# Mutating a nanobody against an HxlR-type helix-turn-helix protein

The surface covered by this nanobody combined a largely polar helix, a neighboring pair of strands and a short loop at the end of another helix. It belongs to an HTH hxlR-type domain-containing protein from the Terrabacteria group.

Target sequence: METRTYAIGVEATMDVIGGKWKPIILCNLRHGAMRPSDLKRGITGISQKMLTQQLRELEEDNIIERKVYNQVPPKVEYYLSDYGQSLSAVLDNLCNWGESHVAHLQEQGQEIYLKCED

Starting nanobody: EVQLLESGGGEVQPGGSLRLSCAASGFTIGDYQSSWYRQAPGKQREWVSVISTSGKTLYAESVKGRFTISRDNAKNTLYLQMSSLRAEDTAVYYCTSLIFPDDPDRPGRNYWGQGTLVTVKP

Modelled complex:
């Protein structure tokens, strides 16, 4: 029997967007649809295999959708679904906290930089 | 040329109502998913609501039961009906649509209006 019980709500959140890559992918999609090649270029260090798997999982969870273009070779783009839009405030908070954290580390003298797109 | 133009903002008392409009030009509003966002002074932009191409709607928890998103395809206009307004609803409200150009070599992207200010007096 597979009844899923969460102790706290963030456990459910992590089942959907948990891991290194999913929040990063979703933040990139806040500005519009992107082809997988554009996502890979914009996300440092992700492999093609990992990106493909992450996108499939997000699509399976109905967080993103894809648009398939009828052409040869076929092109696809991913975008936030209507349900995925409900994560916008969560993603905004993650980005803002991250920006504040970078500023905190700079104040401590660390050599880190943020490109500040968003 | 794609444009989104918000209107209907203004000053209201707590508990009051407003209807925001977002007139679309250069595309058909019903062909794409559309959303309302808002940004309070000095704060980050936050998602308010979305309507899908099929008409399914979703709302941020903070506005659920008080706000209603809708669209009128004949007028090419998106609406946000706001009721039971509170001081924390004070913000500039933006509409956005995810638009896929006719040219399949160009990516889909979100287009944004310039915003309309809603002020709920304390």

All structures and changes in binding described here were computed, with none measured. Residues are numbered sequentially along each chain, without an antibody numbering scheme.

At the start, the nanobody's framework residues Y37, Q44 and W47, along with V50 and L58 of CDR2, lay along the target helix running from D82 to N96. CDR3 covered the strands and the loop around target A33. Each candidate was made from the best design so far, the incumbent, and compared with it.

## R106W/N110Q

The CDR3 pair R106W/N110Q underperformed the starting design in silico. Binder R106 had only grazed target Y69 and E77, whereas N110 had rested against target H31 and hydrogen-bonded to the backbone of R30 and H31. The candidate could not be placed reliably on the target, so its contacts were unknown, and neither mutation could be blamed alone.

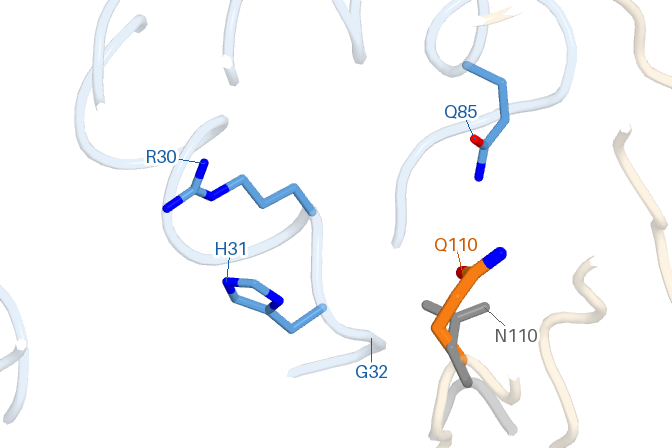
N110Q near target R30, H31, G32 and Q85, with the old side chain in gray, the new one in orange and target residues in blue. Only one of the repeated predictions is pictured each time, with dashes for its possible hydrogen bonds; the text counts only contacts that most of the models share.

## P107H

P107H left predicted binding about the same, and the starting design remained the incumbent. This CDR3 proline had brushed target A33 and E77, and histidine formed a hydrogen bond to E77. Such a bond may gain little when both partners must give up water to make it.

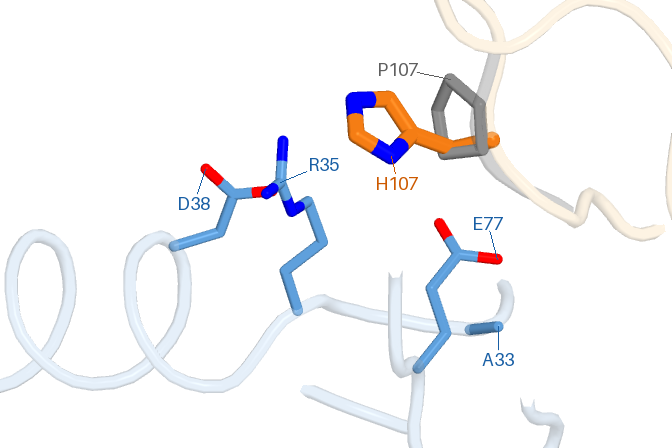
P107H beside target A33, R35, D38 and E77.

## Q33M

In CDR1, Q33M had a large positive predicted effect, and this candidate became the incumbent. Glutamine had hydrogen-bonded to the backbone of target L80, while methionine settled against target S81, D82 and Q85, at the start of the helix.

Elsewhere, binder W47 gained a hydrogen bond to target Q85 and binder F100 met target Y69, although binder Y37 lost its bonds to target Q85 and S88. A flexible, nonpolar side chain may suit this spot because it fits the surface without burying a polar amide.

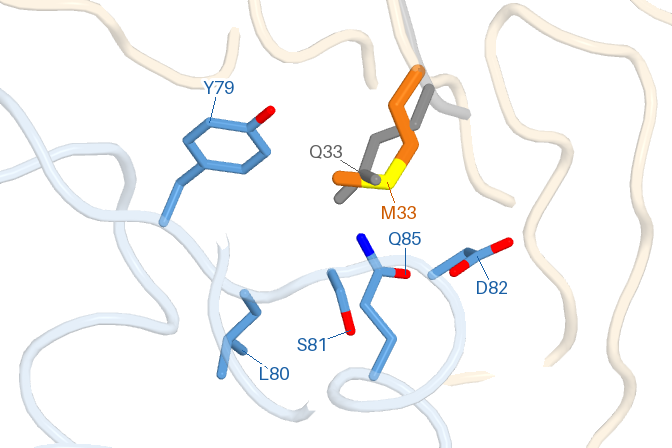
Q33M among target Y79, L80, S81, D82 and Q85.

## G108H

G108H badly underperformed the new incumbent in silico. The backbone of this CDR3 glycine had hydrogen-bonded to target E77 and to the backbone of target A33. With histidine there, no dependable binding arrangement emerged. Having no side chain probably let glycine bring the loop close, in a shape that other residues adopt less easily.

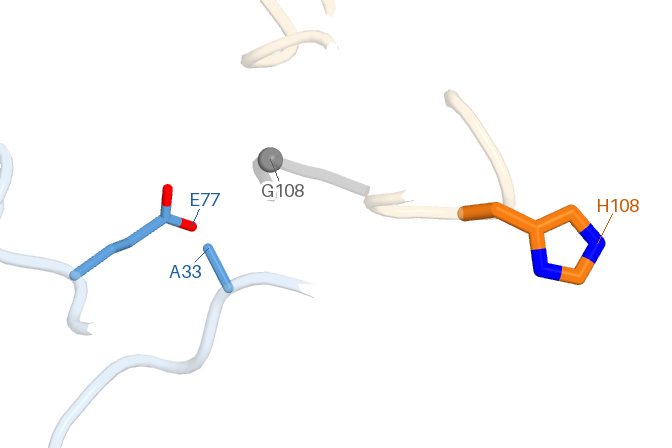
G108H laid onto the earlier design's pose, with target A33 and E77.

## P107W/N110T

The predicted effect of P107W/N110T, both in CDR3, was negative. Tryptophan lay against target R35, K75 and E77, where proline had skimmed A33, K75 and E77. Binder N110 made only light contact with target R30, H31 and G32 in this incumbent, and threonine just reached the latter two.

Meanwhile, backbone hydrogen bonds from binder P104 to target R35 and from binder G108 to target A33 disappeared. The pair may have bought side-chain contact at the cost of the loop's fit.

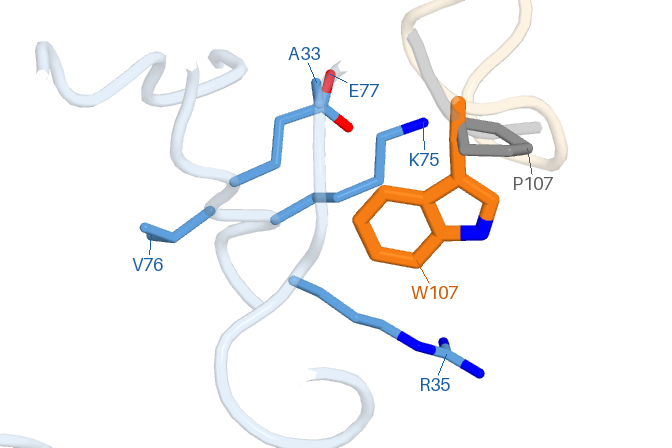
P107W with target A33, R35, K75, V76 and E77.

## R106K/N110Y

R106K/N110Y outperformed the incumbent by a wide margin in silico, and both CDR3 mutations were carried forward alongside Q33M. Lysine kept the backbone hydrogen bond that arginine had made to target K75. Tyrosine replaced asparagine's glancing contacts with real packing against target H31 and G32.

Binder Q44 also gained a hydrogen bond to target D92, while binder F100 left target Y69 and binder P104 lost its bond to target R35. A flat ring can lie closely over a glycine's exposed backbone, which made tyrosine a plausible contributor, though this candidate did not separate the mutations.

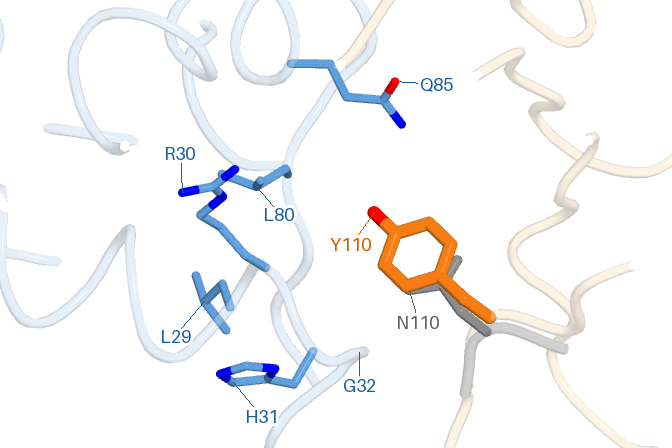
N110Y near target R30, H31, G32, L80 and Q85.

## Y110Q

Y110Q was strongly negative in its predicted effect, so tyrosine stayed. Glutamine scarcely reached target H31 and G32, which the ring had covered. Binder Q44 lost its bond to target D92, and new contacts from binder Y37 to target S88 and binder L98 to target G32 did not compensate. This single mutation supported the idea that the target loop favors a broad aromatic face.

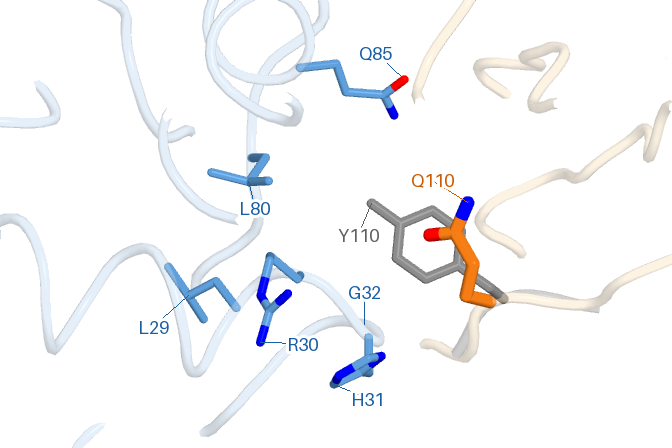
Y110Q near target R30, H31, G32, L80 and Q85.

## V50P

With V50P in CDR2, the candidate underperformed heavily in silico. Valine had sat against target D82 and Q85, but proline reached only D82. Binder Q44, W47 and S52 lost contacts with target D92, S88 and D82, respectively, although binder M33 and Y110 gained contacts with target Y79 and Q85. Proline lacks a backbone NH and may have distorted the nanobody strand facing the helix.

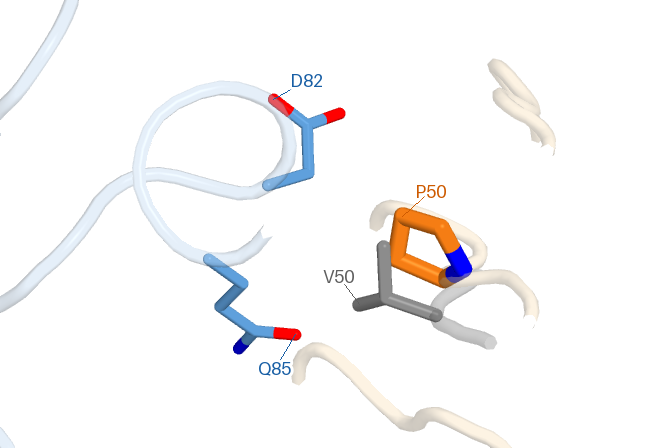
V50P opposite target D82 and Q85.

## D102E

D102E made no appreciable difference to predicted binding and was not kept. Neither acid held a lasting contact with the target from this CDR3 position, so the longer side chain presumably had nothing to engage.

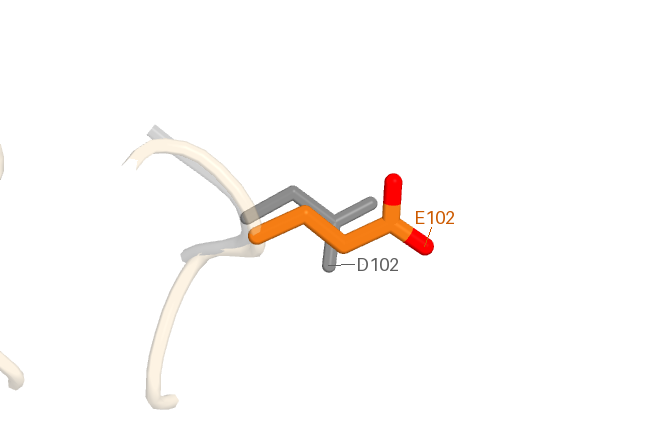
D102E, with no target residue close enough to be drawn.

## R109Q

The R109Q candidate tied with the incumbent in silico and did not replace it. Although its CDR3 neighbors G108 and Y110 both met the target, position 109 made no consistent contact as either arginine or glutamine. Its positive charge appeared dispensable.

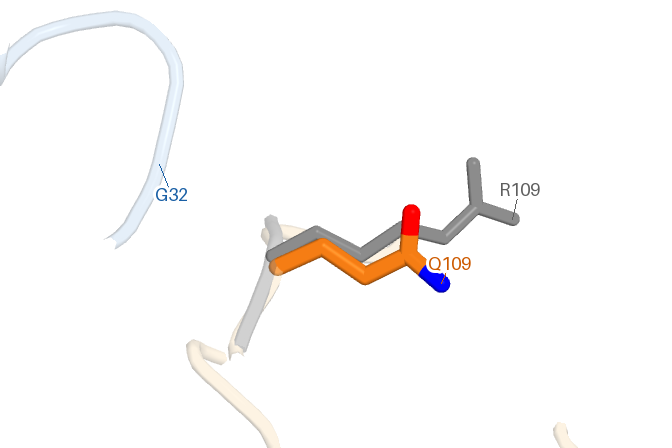
R109Q with target G32.

## P107N/G108T

P107N/G108T produced a large negative predicted effect. Asparagine, like proline, touched the target only lightly. Threonine leaned on target A33, hydrogen-bonded to target Y69 and E77, and kept glycine's backbone bond to E77, but the backbone pairing with A33 was gone.

Binder F100 also left target A33, and binder Q44 lost its bond to target D92, while binder Y110 gained one to target Q85. Together with G108H, this suggested that CDR3 needs glycine to sit properly, though P107N may have contributed.

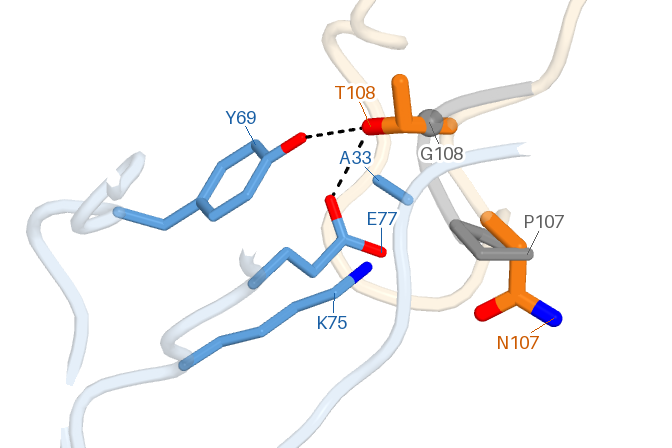
G108T and P107N with target A33, Y69, K75 and E77.

## V50Y

V50Y underperformed by a large margin in silico. Tyrosine retained valine's contacts with target D82 and Q85 and added a hydrogen bond to D82. However, binder M33 came away from D82, binder S35 lost its bond to Q85, and binder Q44 swapped its bond to target D92 for one to E99. The larger ring probably crowded its neighbors out of their preferred positions along the helix.

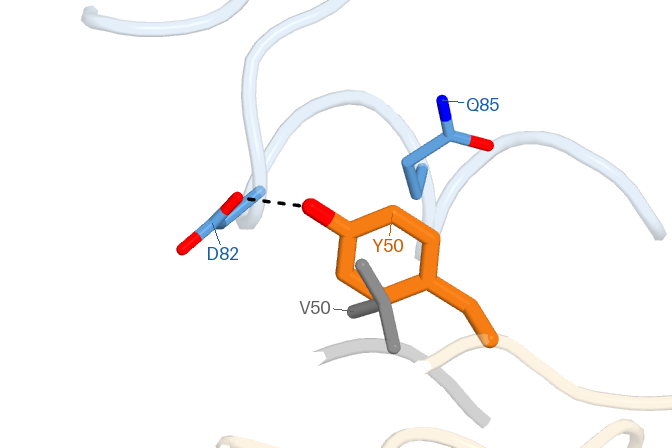
V50Y opposite target D82 and Q85.

## L58W/D105E

The predicted effect of L58W/D105E was neutral, leaving the incumbent in place. In CDR2, tryptophan covered target D82 and Y83 as leucine had, and added a hydrogen bond to D82. In CDR3, either acid at position 105 merely grazed target K75. Binder position 58 seemed to have room for bulk, with no evident reward for it.

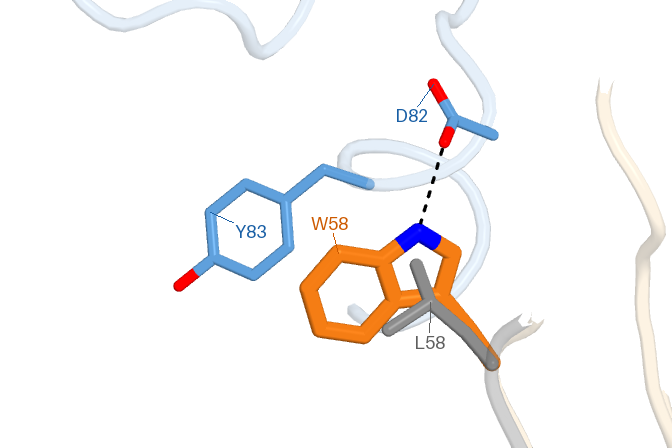
L58W beside target D82 and Y83.

## M33R

M33R had a sharply negative predicted effect. Methionine had fitted against target S81, D82 and Q85, whereas the arginine candidate gave no trustworthy complex to inspect. A salt bridge to D82 might have looked attractive, but burying a long, charged side chain in this spot may have cost too much.

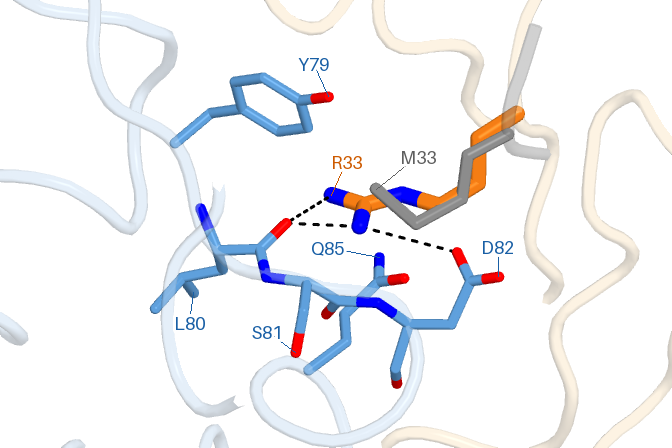
M33R among target Y79, L80, S81, D82 and Q85.

## D105S/K106D

D105S/K106D performed on a par with the incumbent in silico and was not adopted. Serine brushed target K75 just as aspartate had, and binder position 106 kept its backbone hydrogen bond to K75 despite the charge reversal. The side chain there probably mattered little because the main chain made the contact.

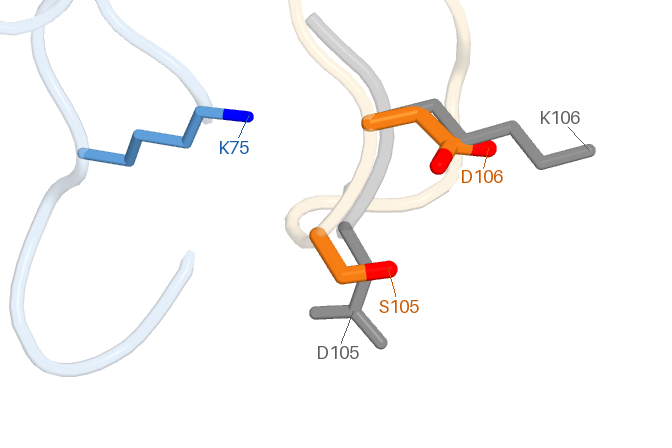
K106D and D105S with target K75.

## S35G/V50W

S35G/V50W greatly underperformed the incumbent in silico. Glycine removed the hydrogen bond from S35, in CDR1, to target Q85, while tryptophan contacted target D82 and Q85 as valine had. Binder W47 also lost its bond to Q85, though binder Y110 gained one, and binder Q44 lost its bond to target D92. Crowding at position 50 would agree with V50Y, but the missing serine could have mattered as well.

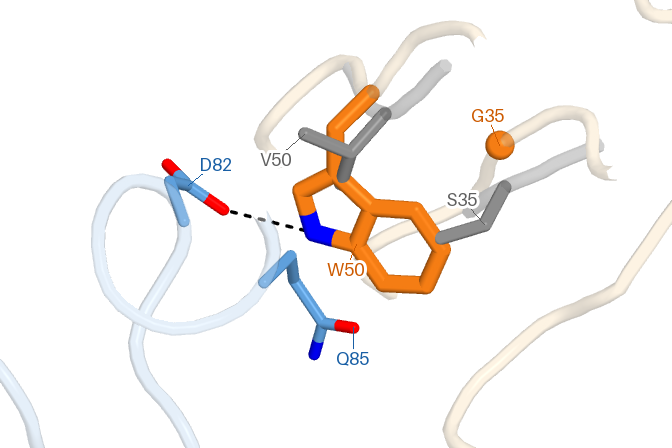
V50W and S35G opposite target D82 and Q85.

## Q33M/R106K/N110Y

The best design overall carried Q33M/R106K/N110Y. It far outperformed the starting nanobody in silico, and its interface was predicted with confidence.

Final nanobody: EVQLLESGGGEVQPGGSLRLSCAASGFTIGDYMSSWYRQAPGKQREWVSVISTSGKTLYAESVKGRFTISRDNAKNTLYLQMSSLRAEDTAVYYCTSLIFPDDPDKPGRYYWGQGTLVTVKP

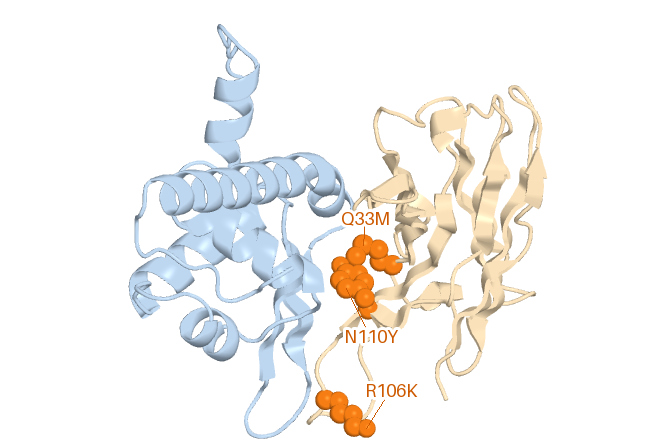
The whole final complex, with the target in pale blue, the binder in pale orange and the side chains changed by Q33M/R106K/N110Y as orange spheres.

## What this target wants from a binder

Along the target helix, the predictions favored closely fitting, uncharged side chains around D82 and Q85. Methionine at binder position 33 did far better than glutamine or arginine, and compact valine at position 50 did far better than proline or tyrosine. Binder S35, W47, S52 and L58 completed this patch. Farther along, the bond from binder Q44 to target D92 vanished in several poor candidates and may signal a well-seated framework, although Q44 itself was never mutated.

In CDR3, the predictions favored tyrosine at position 110, over target H31 and G32, and glycine at 108, whose backbone bonded to target A33 and E77. Binder L98 and F100 supplied nonpolar contact with target Y79. Binder positions 102, 105, 106 and 109 tolerated the substitutions tried.

The predictions argued against a positive charge at binder position 33, proline or large rings at 50, a side chain at 108 and glutamine at 110. Extra hydrogen bonds did not by themselves improve predicted binding, which appeared to depend more on close packing that left the backbone well seated.